# Swapping residues in a nanobody against a clostridial SGNH/GDSL hydrolase

The starting design was a nanobody (VHH) modelled against an SGNH/GDSL hydrolase family protein from an unclassified Clostridium. It sat across a largely hydrophobic patch of strands and helices beside the target's C-terminus.

Target sequence: MTVENKGCGGAFSYQINKYLDTLISSDDNLVFVLMGLNDRKRKNGMGELKANCECVVDQLIRKGKMVVLLTPTPSVHSNEYYPNRIYHTDEVVGILRDIADSKNFLLVDNYKYITEHLAKNQLVIDDVIYGEGCINDGLHPSDYVQKLIFQNLIETLQI

Starting nanobody: QVQLQESGGGLVQAGGSLRLSCAASGTSSSIIAMGWYRQAPGKERELVAGIFRTGGTQYADSVKGRFTISRDNAKNTVYLQMNSLKPEDTAVYYCAVFIRRRDNPPEVTEYWGQGTQVTVSS

The predicted pose of the binder on its target:
Amino acid sequence: MTVENKGCGGAFSYQINKYLDTLISSDDNLVFVLMGLNDRKRKNGMGELKANCECVVDQLIRKGKMVVLLTPTPSVHSNEYYPNRIYHTDEVVGILRDIADSKNFLLVDNYKYITEHLAKNQLVIDDVIYGEGCINDGLHPSDYVQKLIFQNLIETLQI
Amino acid sequence: QVQLQESGGGLVQAGGSLRLSCAASGTSSSIIAMGWYRQAPGKERELVAGIFRTGGTQYADSVKGRFTISRDNAKNTVYLQMNSLKPEDTAVYYCAVFIRRRDNPPEVTEYWGQGTQVTVSS
């Protein structure tokens, strides 16, 4: 499960599409796919995301992989509204949901799960990820957020 | 020890049907997904059909509309109904199961059957 766990670090969907063969081990037959956060920076980023994600998942199916799509966690306020963002995370989420629905893939909807959980506890993502400074060092989500991601995965897959 | 017992292969004329079964035993962990793969001589192994515990299915384009995958979660058994068989479907068919490890971090382990021969004569 290599492709989805690398998405937070900075790949555009076109790079994932272009280099898919180097990203995927021949030994991994169940693949979790997440992409699109960097595409928020590109002029036609949501059109590119749709086309590239569809192409990637189609290639994975042809390579004999079973595919699960994921949506990203919510972004902290400062990241969401950084000046180079043409699009926002909810637009990425919408594209990924539409792809999963149109292709009948399972979707681990982290955005929905975490947003709803935080709202029930009168929190926003800024309260629980890496502390109040919103320091995005790229190393790990907080233990709190990681637990929610895992809980959502277990519930969605019914495992 | 996870064990897979495949059955249902054989020889059939083109246009005929077969039903494959694969029962998984020896695991207390939930099986995330089960699938059927095939390998013809000199070719790479390819996914034929997969099914998630939730019931969602995925098929190779070459078998859509002809093959149907299903599973019985209570019996940990996956089935492949193969209709309108063609000589091109001749291969060894392998059952695979994908099981979540309980250890942190979560990992998926794949287990494979020994294979069952399907031969479609023209």

Numbering runs sequentially along each chain, without an antibody scheme. CDR1 lay against target Ile159, while Phe52 of CDR2 rested on target Leu30, Met66, Val68 and Leu106. CDR3 stretched from target Asn29 to the helix bearing Phe150. All structures and binding changes here were computed, not measured, and reflect how a prediction rated each interface.

## 1. G56T

Gly56 in CDR2 had no steady contact with the target. Threonine made the modelled interaction stronger, and this variant became the reference, the design to beat. Thr56 leaned on target Leu106, suggesting that it covered hydrophobic surface that glycine could not reach.

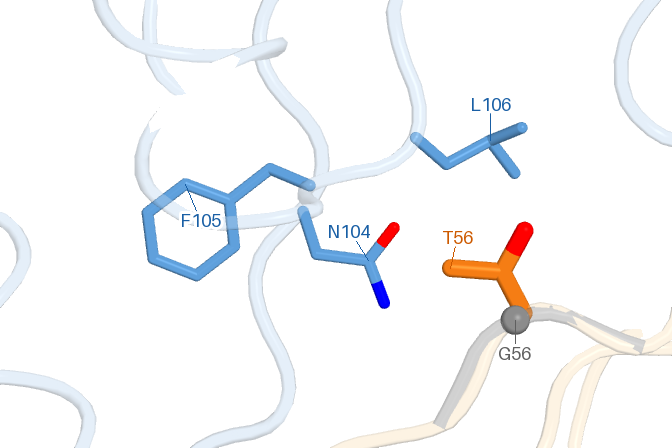
G56T beside target Asn104, Phe105 and Leu106, with the old residue gray, the new one orange and the target blue. Each close-up shows one of several predicted models, with close polar atoms joined by dashes; only those that persist from model to model count as bonds in the text.

## 2. T54P/R100Y

Thr54 in CDR2 touched target Leu106, Leu157 and Gln158, and Arg100 in CDR3 lay against target Ile154 and Ile159. Predicted affinity increased, so both swaps were carried forward.

Pro54 kept the Leu157 and Gln158 contacts, while Tyr100 met target Leu153 and Ile159. Proline may have steadied the loop, or removing a charge may have suited the nonpolar helix face, but the two effects could not be separated.

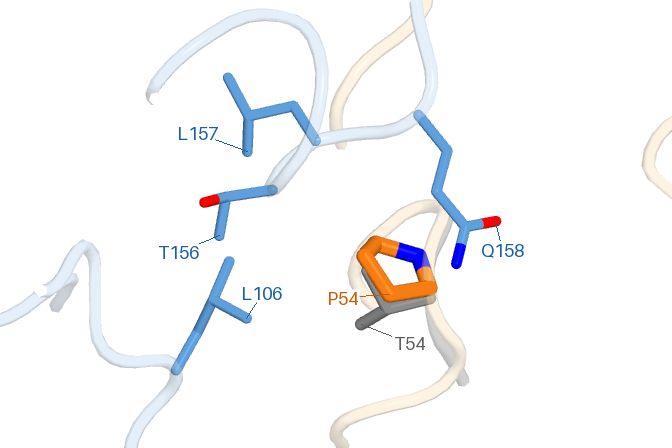
T54P with target Leu106, Thr156, Leu157 and Gln158.

## 3. I32V/R53K/Y100A/P106F

On the binder, Ile32 touched target Leu30, Leu157 and Ile159, and Arg53 hydrogen-bonded to the backbone of target Gln158. Tyr100 rested on target Leu153 and Ile159, while Pro106 in CDR3 now had no steady partner. The modelled interface improved, and all four swaps entered the reference.

The new Phe106 settled among target Phe32, Leu70, Ile149, Phe150 and Leu153, and binder Arg102, Asn104 and Pro105 also gained contacts. Lys53 kept the hydrogen bond, whereas Val32 and Ala100 touched less than their predecessors. Filling a hydrophobic pocket with an aromatic ring was the likeliest explanation, although that swap was not isolated.

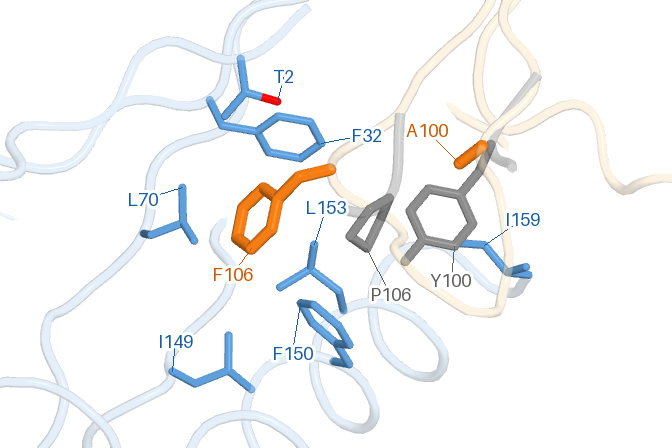
P106F and Y100A near target Phe32, Leu70, Phe150, Leu153 and Ile159, with the old binder laid onto the new pose.

## 4. S30Y/F98R/R102G/F106Q

Binder Ser30 and Arg102 hydrogen-bonded to the target's C-terminal backbone. Phe98 in CDR3 covered target Asn29, Leu30 and Met66, and Phe106 filled the pocket. This combination was predicted to be deleterious and was dropped.

Gln106 formed hydrogen bonds with target Met1 and Thr2 but lost Leu70, Ile149 and Phe150. Arg98 no longer reached Met66, and Tyr30 and Gly102 lacked the C-terminal hydrogen bonds. Putting polar groups on two hydrophobic surfaces was a plausible cause, though any of the swaps could have contributed.

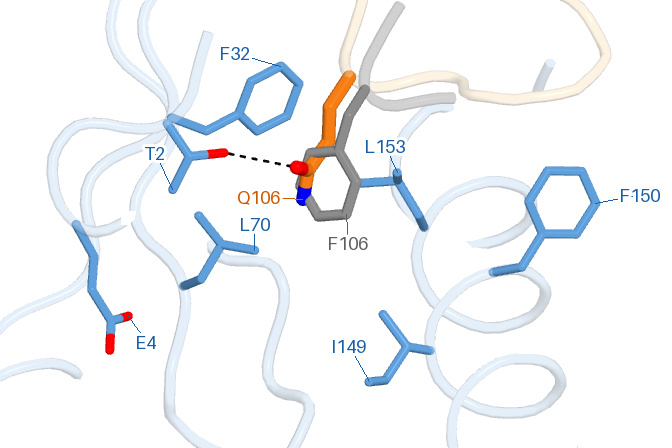
F106Q among target Thr2, Phe32, Leu70, Ile149, Phe150 and Leu153.

## 5. R102N

Arg102 in CDR3 lay against target Ile159 and hydrogen-bonded to its backbone. With asparagine, predicted affinity hardly changed, and the reference stood. Asn102 found no steady partner, so the arginine's contacts appeared dispensable.

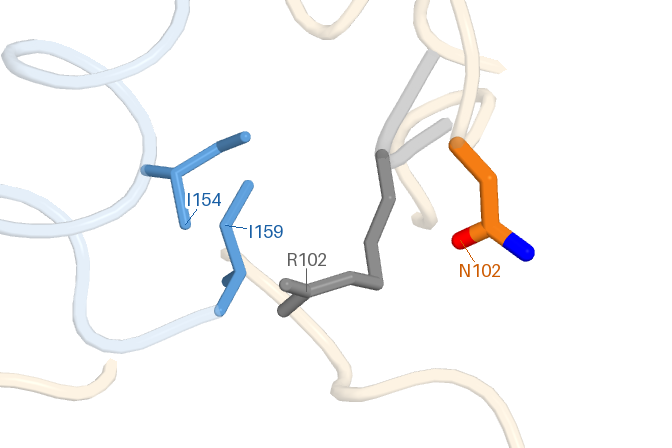
R102N near target Ile154 and Ile159.

## 6. T57A/D103E/N104S/E110S

Binder Thr57 grazed the target's Asn104. In CDR3, Asp103 brushed target Phe150, and the binder's own Asn104 rested on it. Binder Glu110 hydrogen-bonded to the side chain and backbone of target Asn29, near the like-charged Asp28. The set was predicted to be neutral and was not kept.

Ser110 retained the side-chain bond to Asn29, the backbone of Ala57 bonded to target Asn104, and Ser104 lost Phe150. Relief of charge repulsion may have offset small losses.

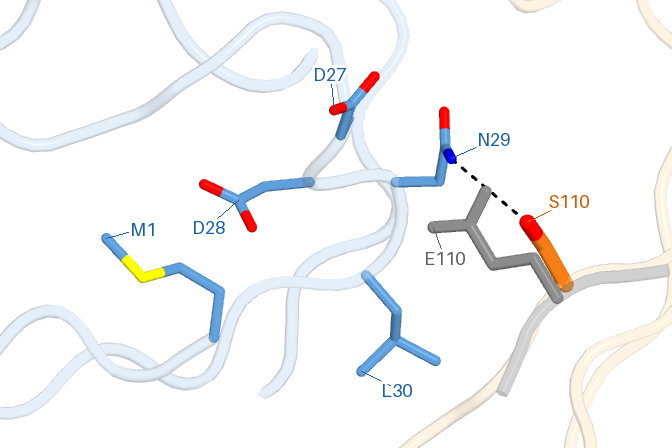
E110S beside target Asp27, Asp28, Asn29 and Leu30.

## 7. A33Y/F98L

Ala33 in CDR1 and Phe98 in CDR3 both touched target Met66, with Phe98 also reaching target Asn29 and Leu30. The modelled interaction got weaker, and the pair was discarded.

Tyr33 still met Met66, but Leu98 held only Leu30, and binder Val108 shifted from target Phe32 to Val3. Leucine may have covered too little surface, or tyrosine may have crowded the site.

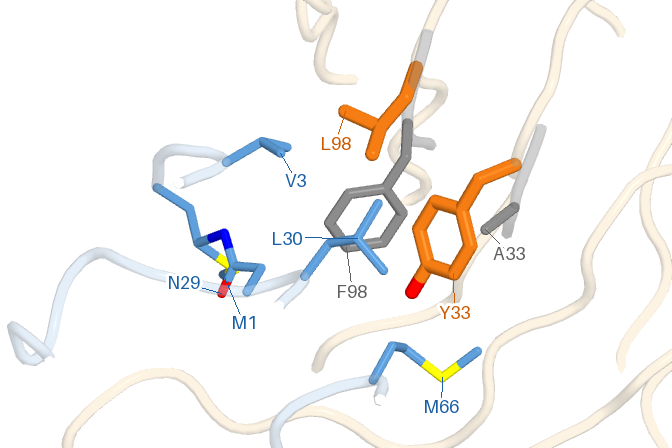
F98L and A33Y with target Asn29, Leu30 and Met66.

## 8. V32I/P105I

Binder Val32 touched target Leu157 and Ile159, and binder Pro105 lay along target Phe150, Leu153, Ile154 and Ile159. The modelled interface fared about the same, leaving the reference in place. Ile32 kept the valine's partners and Ile105 kept all the proline's except Ile154, so similar aliphatic side chains seemed to serve equally well.

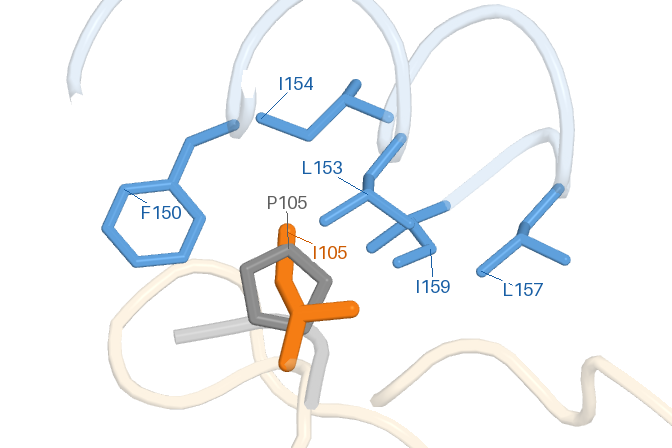
P105I against target Phe150, Leu153, Ile154, Leu157 and Ile159.

## 9. A33E/F106M

Binder Ala33 sat on target Met66, and Phe106 occupied the hydrophobic pocket. Predicted affinity decreased, and neither swap was retained.

Glu33 still touched Met66, while Met106 reached only target Phe32 and Leu153. Methionine is hydrophobic, but its flexible chain probably filled the pocket less well than a ring. Placing a carboxylate against Met66 could also have been costly.

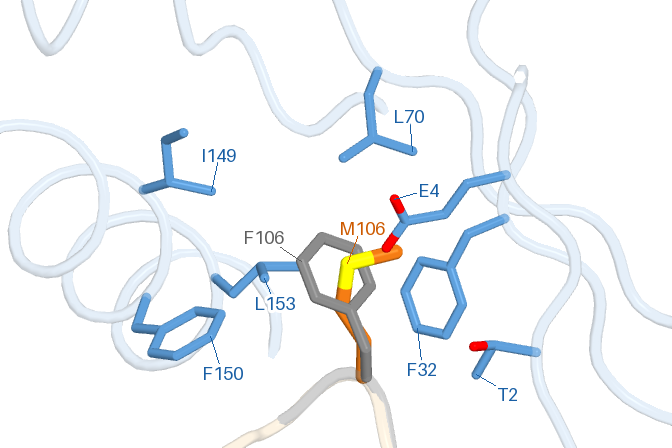
F106M among target Phe32, Leu70, Ile149, Phe150 and Leu153.

## 10. V32T

Val32 in CDR1 rested against target Leu157 and Ile159. Threonine was predicted to be neutral, so valine stayed. Thr32 touched the same pair, presumably because it shares valine's branched shape and the site could accommodate a hydroxyl.

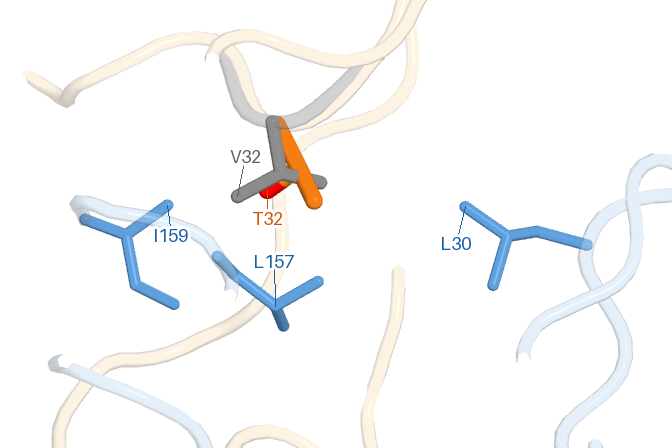
V32T with target Leu30, Leu157 and Ile159.

## 11. A33V

Binder Ala33 contacted target Met66. Enlarging it to valine left the modelled interaction about as strong as before, and alanine was kept. Val33 added target Leu30, but binder Phe98 lost Met66, and binder Arg102 and Pro105 came off target Ile159. The extra bulk apparently redistributed the packing without a net gain.

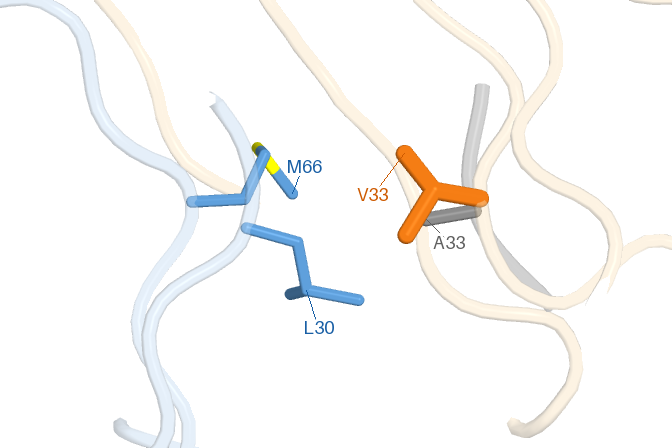
A33V next to target Leu30 and Met66.

## 12. Q58E

Gln58 in CDR2 hydrogen-bonded to the backbone of target Lys65 and Val67 and touched Met66. Predicted affinity held steady, and the swap was not adopted. Glu58 kept the Val67 bond and lay against target Ile61, Met66, Val67 and Phe105, which may have compensated for losing the Lys65 bond.

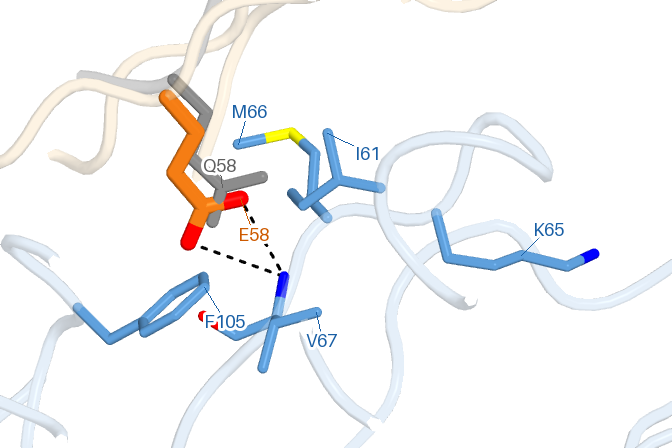
Q58E with target Ile61, Lys65, Met66, Val67 and Phe105.

## 13. S30A/I51L/F52H/F106M

Binder Ser30 bonded to the backbone of target Gln158, and binder Ile51 only skimmed target Met66. Its neighbor Phe52 covered target Leu30, Met66, Val68 and Leu106, while binder Phe106 filled the pocket. The modelled interface deteriorated sharply, and the variant was rejected.

His52 lost Leu30 and Val68, and Met106 again missed target Leu70, Ile149 and Phe150. Ala30 gave up the hydrogen bond, while Leu51 stayed marginal. Disturbing two aromatic anchors together could explain the size of the drop, though each swap's share was unknown.

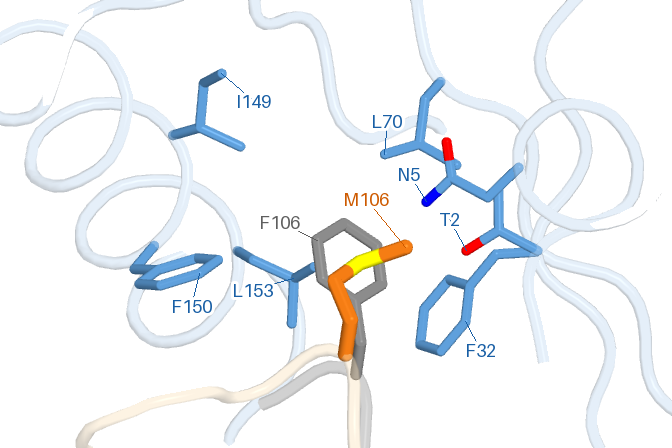
F106M near target Thr2, Phe32, Leu70, Ile149, Phe150 and Leu153.

## 14. E110Q

Glu110 in CDR3 hydrogen-bonded to target Asn29 while sitting near the negative charge of Asp28. Glutamine made no appreciable difference to predicted affinity, and the reference remained. Gln110 removed the like-charge pairing and kept the bond to the Asn29 side chain but lost the one to its backbone, perhaps an even trade.

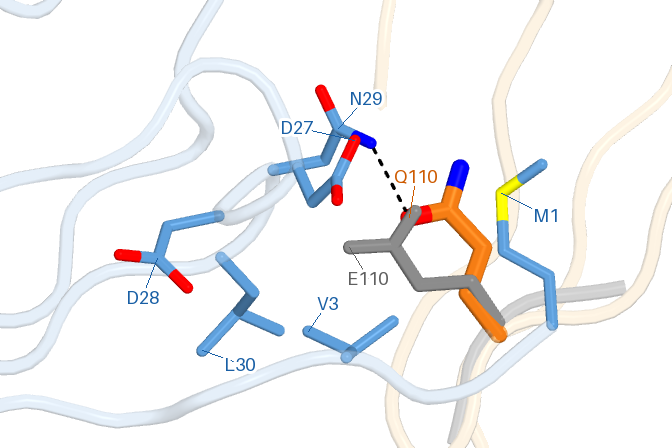
E110Q beside target Asp27, Asp28, Asn29 and Leu30.

## 15. Y59A/E110Q

Tyr59 in CDR2 made only glancing contact with target Ile61, and binder Glu110 held target Asn29. Together the swaps were predicted to be neutral and were not kept.

Ala59 had no steady contact. Gln110 this time bonded to the backbone of target Asp27 and Asn29 as well as the Asn29 side chain. Extra hydrogen bonds at this polar edge seemed to count for little, unless the loss of tyrosine masked a gain.

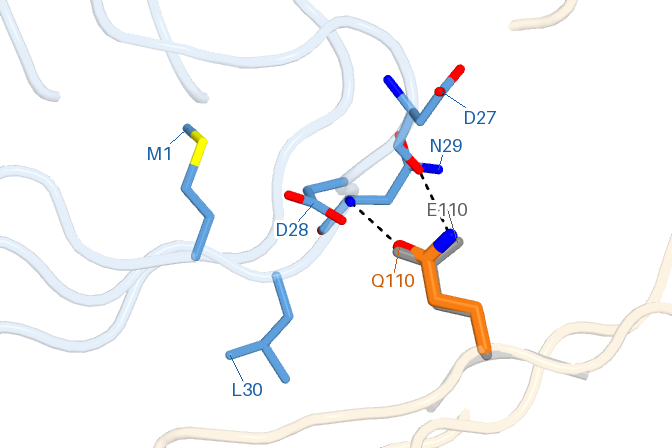
E110Q with target Met1, Asp27, Asp28, Asn29 and Leu30.

## The best design and what the target wants

The best design was variant 3, which carried I32V/R53K/T54P/G56T/R100A/P106F relative to the start. Its modelled interaction was far stronger than the starting design's, and its interface was predicted with confidence.

Final nanobody: QVQLQESGGGLVQAGGSLRLSCAASGTSSSIVAMGWYRQAPGKERELVAGIFKPGTTQYADSVKGRFTISRDNAKNTVYLQMNSLKPEDTAVYYCAVFIARRDNPFEVTEYWGQGTQVTVSS

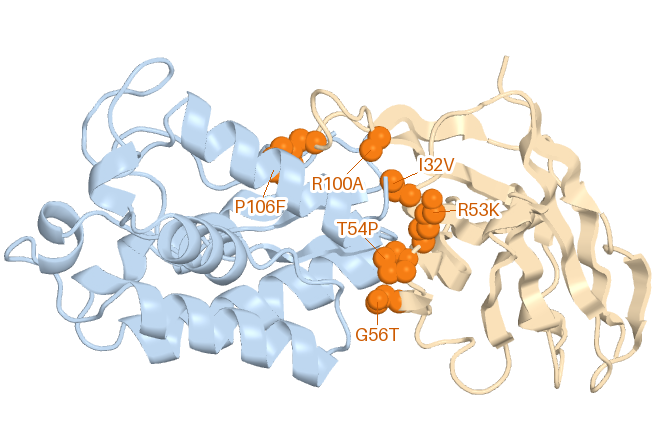
The final complex, with the target pale blue, the binder pale orange and side chains that differ from the start as orange spheres.

The predictions favored phenylalanine at three binder positions: 106 in the pocket formed by target Phe32, Leu70, Ile149, Phe150 and Leu153, and 52 and 98 on the strand surface around target Leu30 and Met66. Every variant that replaced one had lower predicted affinity, although each also carried other swaps. Binder Thr56, against target Leu106, gave the only predicted gain traced to a single swap.

Around these anchors, the predictions accepted a branched side chain at binder position 32, alanine or valine at 33, proline at 54, and proline or isoleucine at 105. Polar swaps at binder positions 58, 102 and 110 made little difference. They argued against smaller or more polar replacements for the three rings and, less certainly, against a bulky or charged residue at binder position 33.